Residue replacements in a nanobody against Cas5

The target is the type I-B CRISPR-associated protein Cas5 from Caldicellulosiruptor.

Target sequence: MKVAVFDIKADFGFFGKFYSTSSPITYPFPPFPTIQGMVGAILGLDKKEYLDVLEYGKFRAGIRILTPVKKIRMGINHIDTKEGRWRPIKTKNRQPRTQMRFELLKDPCFRIYATHTSTNVFQKLVEFLQEHKSFFTLSMGLSEFLADFEFVGVFEAFEKDMPDDYVSLCTPIPLSYLDSKADTPLRIEAGKSYFKERMPLYMLRTREVIKYEDVIFEPTGKELLARPSSYVEVQNGENILLF

Starting nanobody, numbered sequentially rather than by an antibody scheme: QVQLVESGGGLVQAGDSLRLSCAASGRIGEGDLDGWFRQALGKEREFVAVINLGGGFIYYTDSVKGRFTISRDNAKNTVYLQMNSLKPEDTAVYYCARVNPLYGPGFDNPNFVDYWGQGTQVTVSS

The two are predicted to dock like this:
Amino acid sequence: MKVAVFDIKADFGFFGKFYSTSSPITYPFPPFPTIQGMVGAILGLDKKEYLDVLEYGKFRAGIRILTPVKKIRMGINHIDTKEGRWRPIKTKNRQPRTQMRFELLKDPCFRIYATHTSTNVFQKLVEFLQEHKSFFTLSMGLSEFLADFEFVGVFEAFEKDMPDDYVSLCTPIPLSYLDSKADTPLRIEAGKSYFKERMPLYMLRTREVIKYEDVIFEPTGKELLARPSSYVEVQNGENILLF
Amino acid sequence: QVQLVESGGGLVQAGDSLRLSCAASGRIGEGDLDGWFRQALGKEREFVAVINLGGGFIYYTDSVKGRFTISRDNAKNTVYLQMNSLKPEDTAVYYCARVNPLYGPGFDNPNFVDYWGQGTQVTVSS
């Protein structure tokens, strides 16, 4: 199969978890539904179009953390994007005002791996990426968090099953992707941190129910040595998981 | 199917207040946001405010912060926008909206809203 690869970055990101009654917090990297929307924005697909065109199974994607996941808390409407600093505002006639403080990502940068069963959709995506075009404004969770992207290339990629030995994976690892028969499916290495996040991965085409599962990741973007049940070997030298 | 029905629009003078209501039919999901967008004549539809089901997340566009208050009554499945200190530049058609923020580059992007209401006109004269 062919995989289109591009990097996306911004000064700030917010992949909000809106289930809590407390202060908003962020996912550490874009969930798969968010990646669908980002690709939809590039292609000029609105919500109803991209849910069909980029349906799970037709569209597959992976993500690599390129810069360390850095979480900060601040009031969104006080962000000076030119200087990237917090600027509190005081008024003389103070009334108690609850300011919404958000958990944000600082300087997020991610590599996106994208493939599609339709040659037409895939070639259109590649064309837009190569020409540095996006039909809709690309952002990282809020329209104020303008994102830029850089096309890396199109690569041949090969699905691999049940490796005999450990594979160094560039992407976060959903627990269901680990070989359940292996004694040590994830090798713990010195100098790496192992974080777990419960992530929304995908939804069936007609579903309001999102499938969630635990995902293991290294927050500085280091590779993870694992025995997956299957993986994708990209001819750029990267081994990845596609969702 | 979700249907969203706005009410409470009208003609007022600068400095006046209005309260918009959005009655929803259908369930809100725990991860969904309900809110308001507006469209002035000859302009693109723009984000105003959102609120989540629990009320713990509220977000406003800068131009309305401190003047507008979004709230909800879950027993009535209704979202409100209290608009105080209205200005002529607040003149627009106001649309109730529902968005699942997991689907799209940002929840304040009108191209990625899941459901729209029919709109209600708000006109603020100087």

All structures and binding effects described here were predicted by computation, and none was measured in an experiment.

Round 1 tried p.Gly56Asn in CDR2, and predicted affinity stayed about the same. The glycine had only grazed the target's Ser20 to Ser22 and Met100. Asparagine hydrogen bonded to the backbone of Thr21 and Ser22, but the binder's Asn52 lost its bond to the backbone of target Ser20, so the gain may have been offset. The starting sequence remained the working design.

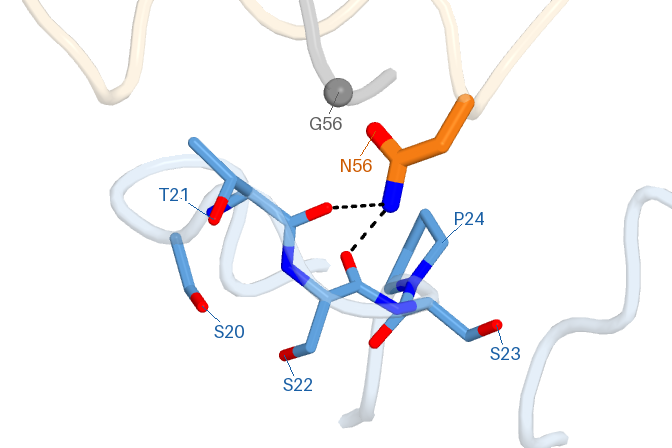
The p.Gly56Asn replacement beside target Ser20 to Pro24, with the old side chain in gray, the new one in orange and target residues in blue. Each close-up shows one of several predicted models, with close polar atoms joined by dashes; the text goes by what most predictions agree on, which may be fewer bonds.

Round 2 combined p.Tyr59Lys + p.Asn111Tyr, with no appreciable change in predicted binding. In CDR2, Tyr59 had packed against the target's Ile76, Phe102 and Leu142 and hydrogen bonded to Glu144; lysine traded all this for a salt bridge to Glu144. In CDR3, the new Tyr111 kept asparagine's contact with target Phe136 and added Leu45, Asp46 and Tyr50, including hydrogen bonds to the target backbone. A loss at one site may have balanced a gain at the other. Neither replacement was kept.

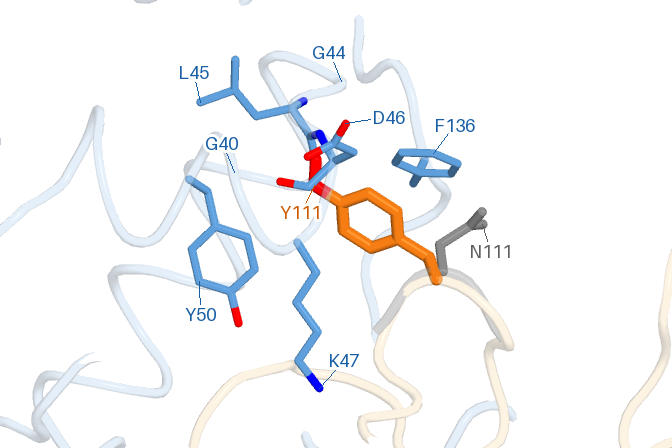
The p.Asn111Tyr replacement with target Leu45, Asp46, Tyr50 and Phe136.

With p.Phe112Tyr + p.Val113Leu in round 3, the nanobody was predicted to bind worse. In CDR3, Phe112 had rested against the target's Ala41, Tyr50 and Phe136, while Val113 only brushed Lys47. The variant could not be placed reliably on the target, so its contacts offer no explanation. An added hydroxyl might fit poorly in that largely nonpolar site, but the leucine could also be responsible. Both were dropped.

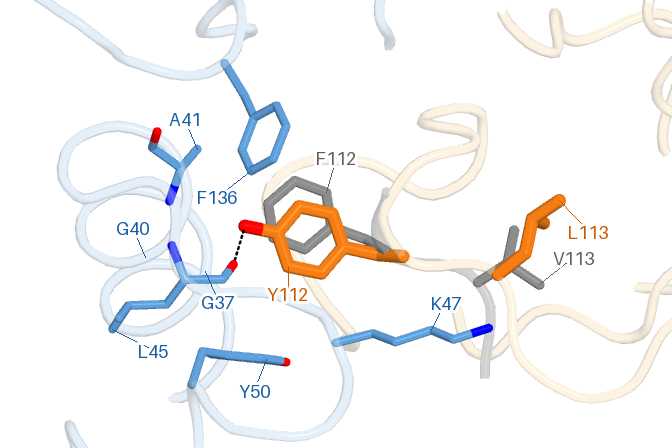
The p.Phe112Tyr + p.Val113Leu replacements near target Ala41, Lys47, Tyr50 and Phe136.

Round 4 introduced p.Tyr103Gly in CDR3, and predicted affinity increased. The tyrosine had lain against the target's Pro33, Lys47, Tyr50, Leu51 and Met203. With the ring gone, the backbone at 103 hydrogen bonded to Lys47 and Tyr50, and the binder's Leu102 reached target Pro31. The large side chain may have kept the loop from settling, despite its extensive packing. This became the working design.

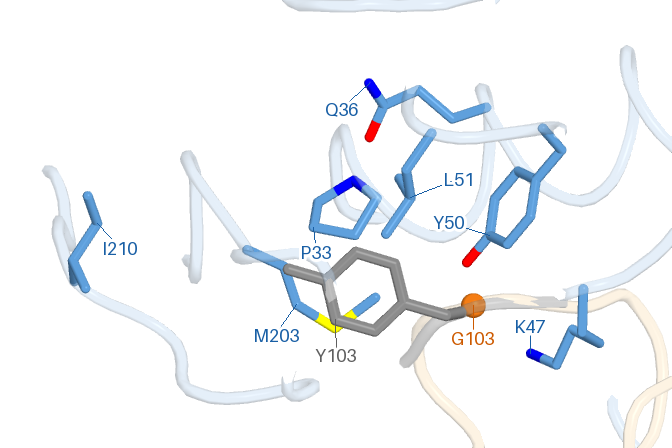
The p.Tyr103Gly replacement among target Pro33, Lys47, Tyr50, Leu51 and Met203.

In round 5, p.Phe57Gly gave a design predicted to bind more weakly. This CDR2 phenylalanine had nestled among the target's Phe14, Phe18, Pro24 and Phe102, a patch of rings well suited to an aromatic partner. Glycine made only glancing contact there. The binder's Asn52 picked up packing against target Phe18, but apparently could not replace the lost hydrophobic burial. Phe57 was retained.

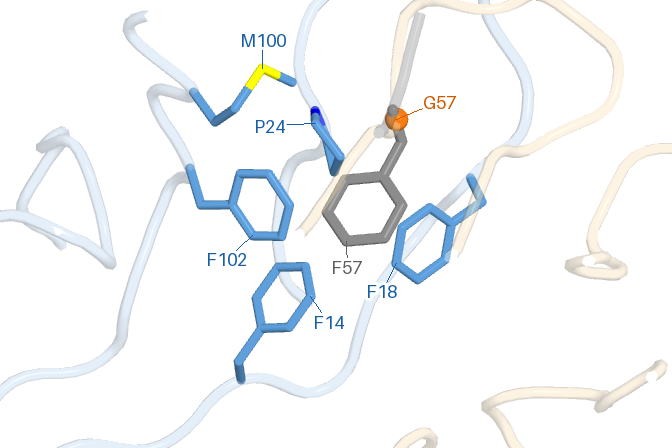
The p.Phe57Gly replacement facing target Phe14, Phe18, Pro24 and Phe102.

Round 6 paired p.Gly31Ile + p.Asn109Tyr, and predicted affinity decreased. Both original residues had been marginal to the interface. In CDR1, Ile31 now packed against target Tyr19; in CDR3, Tyr109 lay against target Thr137 and Ser143 and hydrogen bonded to Ser139 and the Thr137 backbone. However, the binder's Pro105, Asp108 and Phe112 lost packing against target Ser139, Leu142 and Ala41, respectively. The added bulk may have disturbed CDR3, though neither replacement can be singled out. The pair was discarded.

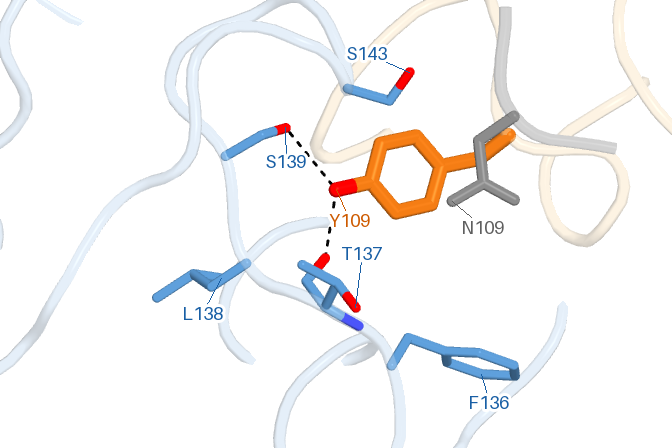
The p.Asn109Tyr replacement near target Thr137, Ser139 and Ser143.

For p.Gly31Asn + p.Asn111His, in round 7, the prediction was tighter binding. Where Gly31 had just skimmed target Phe18, asparagine hydrogen bonded to target Tyr212, as did the binder's neighboring Glu30. His111 packed against target Phe136, much as asparagine had. The polar links to Tyr212 are a plausible source of the gain, but the two replacements were not tested separately. Both joined Gly103 in the working design.

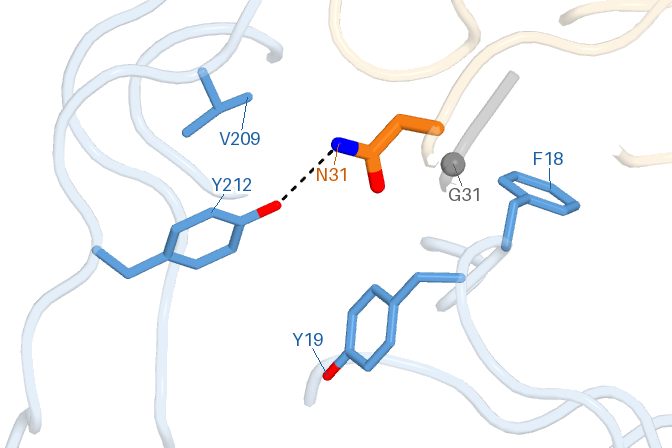
The p.Gly31Asn replacement with target Phe18, Tyr19, Val209 and Tyr212.

Round 8 tested p.Gly106Leu in CDR3, which was predicted to bind much more weakly. Glycine had sat lightly against the target's Ser139, Gly141 and Leu142. Leucine packed against Leu142 and Ser143, but the binder's Pro105 lost its backbone hydrogen bond to target Ser139, and its Asp108 ended up close to the like-charged target Glu144. The loop probably needs glycine's small size or backbone freedom here, and Gly106 stayed.

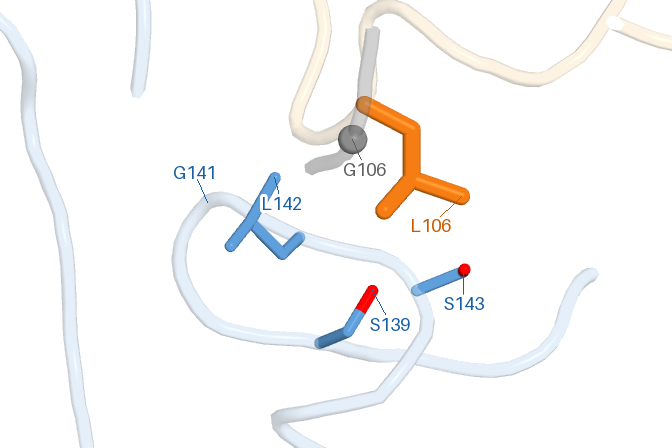
The p.Gly106Leu replacement alongside target Ser139, Gly141, Leu142 and Ser143.

Round 9 made the CDR3 replacement p.Leu102Gly, and predicted affinity decreased sharply. Leucine had hydrogen bonded through its backbone to target Thr34 while its side chain packed against target Pro200 and Met203. Glycine preserved the backbone-to-backbone bond but none of the packing, suggesting that the nonpolar side chain is an important anchor. The working design was unchanged.

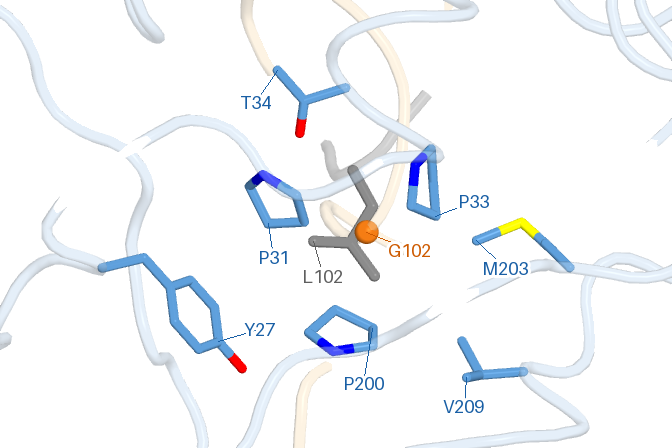
The p.Leu102Gly replacement near target Thr34, Pro200 and Met203.

At the same position, round 10 tried p.Leu102Arg, and the design was predicted to bind far worse. Arginine reached the target's Pro200 and Val209 and hydrogen bonded to Tyr27 and Tyr212. However, leucine's backbone bonds to target Thr34 disappeared, as did the bonds from binder Glu30 and Asn31 to Tyr212. Together with the glycine result, this suggests a site that needs filling with a compact hydrophobic group. Leu102 was kept.

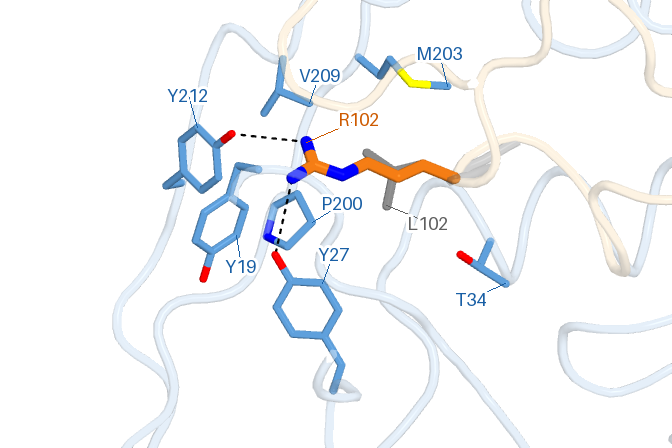
The p.Leu102Arg replacement among target Tyr27, Thr34, Pro200, Val209 and Tyr212.

After p.Gly104Ala in round 11, the nanobody was predicted to bind more tightly. Like the glycine, this CDR3 alanine made only light contact with the target, near Thr34. Most changes were around it: the binder's Pro105 now packed against target Gly37 and Met38, and the backbone of its Asn100 bonded to target Lys47, although Glu30 lost its bond to target Tyr212. Alanine restricts backbone motion and may have steadied a favorable loop shape. It was carried into the working design.

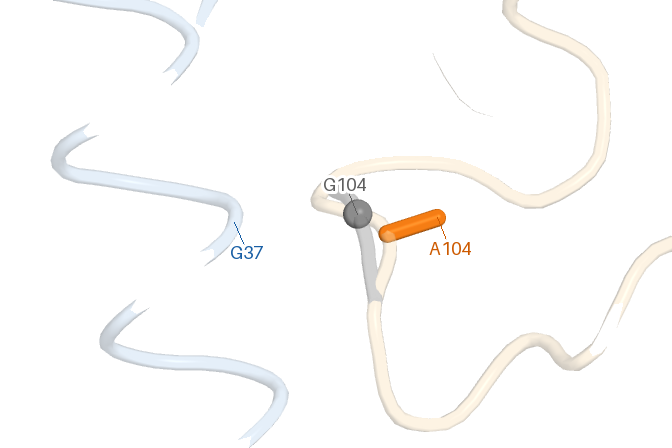
The p.Gly104Ala replacement next to target Gly37.

Round 12 brought p.Gly56Glu + p.Ile58Leu into CDR2, leaving predicted affinity essentially level. Like the glycine before it, Glu56 stayed at the fringe of the interface, close to target Ser20 and Met100. Leu58 gave up isoleucine's packing against target Arg97 and only brushed Met100. Along with round 1, this suggests that these positions contribute little. Neither replacement was adopted.

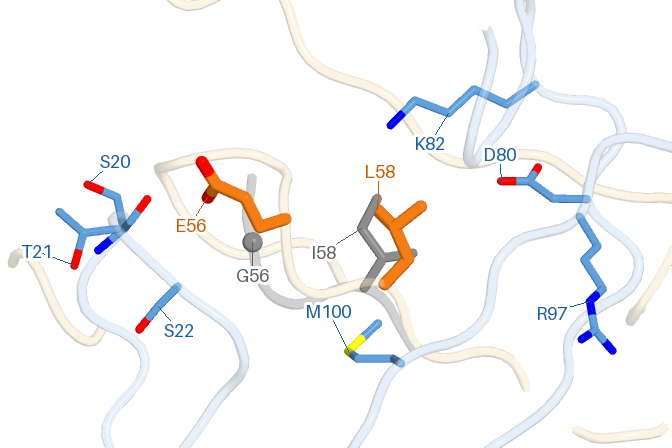
The p.Gly56Glu + p.Ile58Leu replacements near target Ser20, Arg97 and Met100.

In round 13, p.Gly103Thr decreased predicted affinity. Glycine had bonded to target Tyr50 through its backbone, whereas threonine hydrogen bonded to the target's Lys47 and Tyr50 and packed against Tyr50 and Met203. Meanwhile, the binder's Asn100 and His111 lost their backbone bonds to Lys47. Since both tyrosine and threonine fared worse than glycine, a side chain here seems to cost the surrounding loop more than it adds. Gly103 remained.

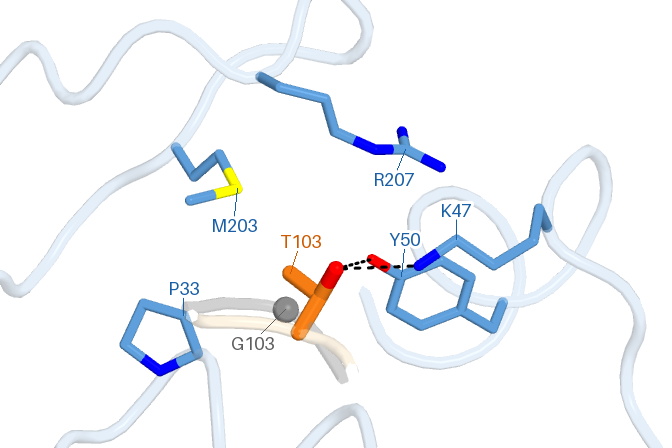
The p.Gly103Thr replacement with target Lys47, Tyr50, Met203 and Arg207.

Round 14 tested p.Asp114Gln in CDR3 and produced a large decrease in predicted affinity. Aspartate had formed salt bridges with the target's Lys47 and Arg207. Neutral glutamine merely rested against Arg207, and the binder's Asn100 lost its hydrogen bonds to both residues. The negative charge probably holds this basic patch against the loop, so Asp114 stayed in the working design.

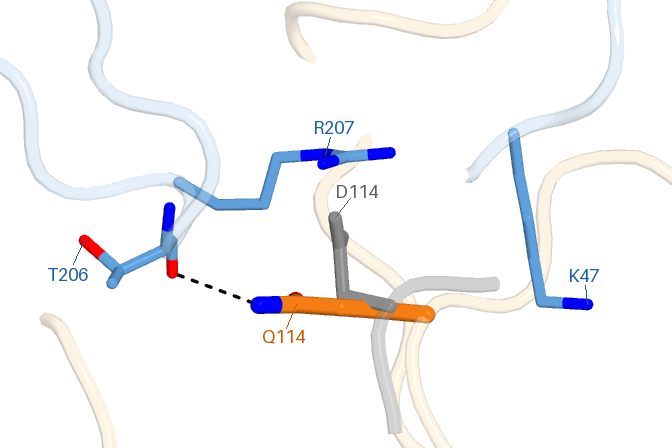
The p.Asp114Gln replacement beside target Lys47, Thr206 and Arg207.

Round 15 applied p.Tyr59Lys on its own, and the result was predicted to bind much worse. Tyrosine's packing against target Ile76 and Leu142 and its hydrogen bond to Glu144 were lost. This time lysine hardly reached Glu144, and the nanobody shifted on the target. In round 2, the salt bridge or Tyr111 may have compensated for the missing ring, though the rest of the sequence also differed then. Tyr59 was retained.

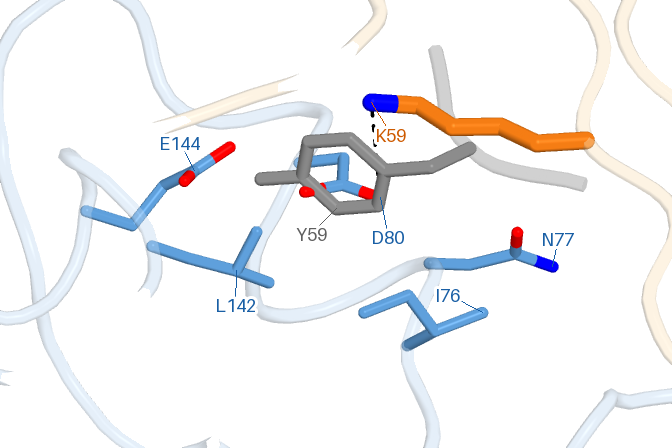
The p.Tyr59Lys replacement near target Ile76, Leu142 and Glu144.

With p.Asn52Ser + p.Asp114Phe in round 16, predicted affinity decreased. In CDR2, the shorter serine lost asparagine's hydrogen bond to the backbone of target Phe18. Phe114 packed against target Arg207 but could not form aspartate's salt bridges to that residue and Lys47. This agrees with round 14 on the value of the charge, although the serine's share is unknown. The pair was not kept.

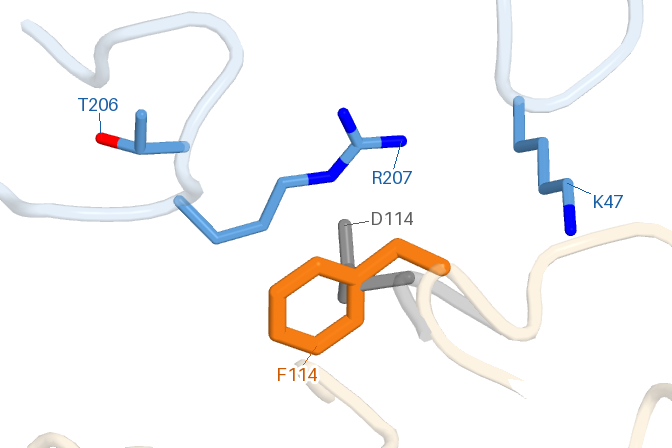
The p.Asp114Phe replacement with target Lys47, Thr206 and Arg207.

Round 17 tried p.Glu30Val in CDR1, and the nanobody was predicted to bind about as well as before. Valine packed against target Tyr19 just as glutamate had, while some CDR3 contacts rearranged. The charge at position 30 therefore seemed dispensable, and the working design stayed as it was.

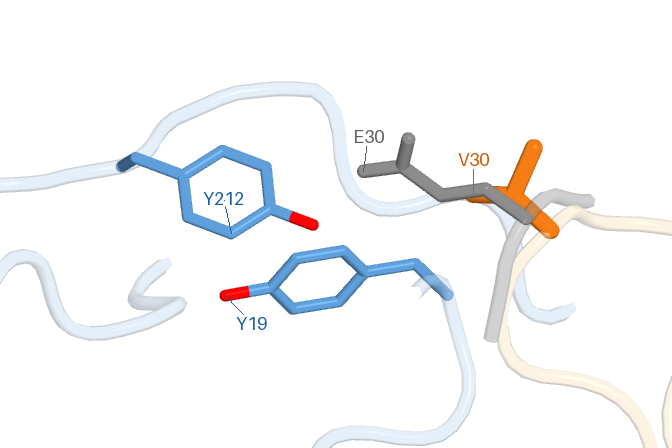
The p.Glu30Val replacement near target Tyr19 and Tyr212.

The best design overall was the one from round 11, carrying p.Gly31Asn + p.Tyr103Gly + p.Gly104Ala + p.Asn111His. It was predicted to bind far better than the starting nanobody, and its interface was modelled with confidence.

Final sequence: QVQLVESGGGLVQAGDSLRLSCAASGRIGENDLDGWFRQALGKEREFVAVINLGGGFIYYTDSVKGRFTISRDNAKNTVYLQMNSLKPEDTAVYYCARVNPLGAPGFDNPHFVDYWGQGTQVTVSS

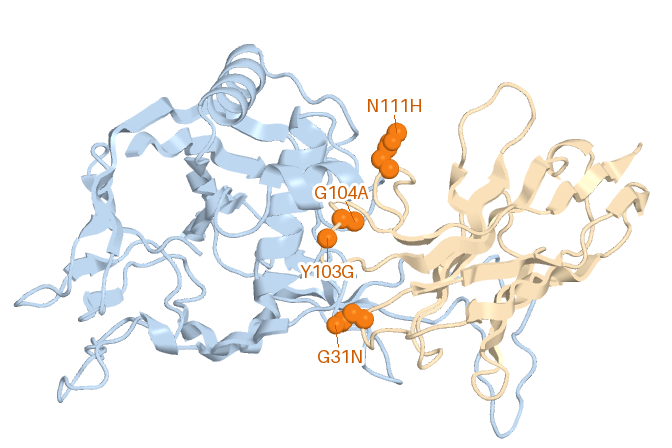
The final complex, with the target in pale blue, the nanobody in pale orange and side chains that differ from the start as orange spheres.

Taken together, the predictions favored a binder whose CDR3 lies close against Cas5, with a compact hydrophobic side chain at 102 against target Pro200 and an acidic one at 114 for target Lys47 and Arg207. Between them, they favored small residues: glycine at 103 and 106 and alanine at 104, which appeared to let the loop's backbone bond to the target. The binder's Pro105, Phe107 and Phe112 supplied further packing, though their individual roles were not isolated.

In CDR2, the predictions favored aromatic rings, with Phe57 against the target's Phe14, Phe18, Pro24 and Phe102, and Tyr59 against its Ile76, Leu142 and Glu144. The binder's Asn31, bonded to target Tyr212, and His111, against target Phe136, were supported only as a pair, while positions 30, 56 and 58 tolerated the replacements tried. The changes to avoid, by these predictions, were adding bulk at 103 or 106, emptying or charging position 102, neutralizing 114, and stripping the ring from 57 or 59.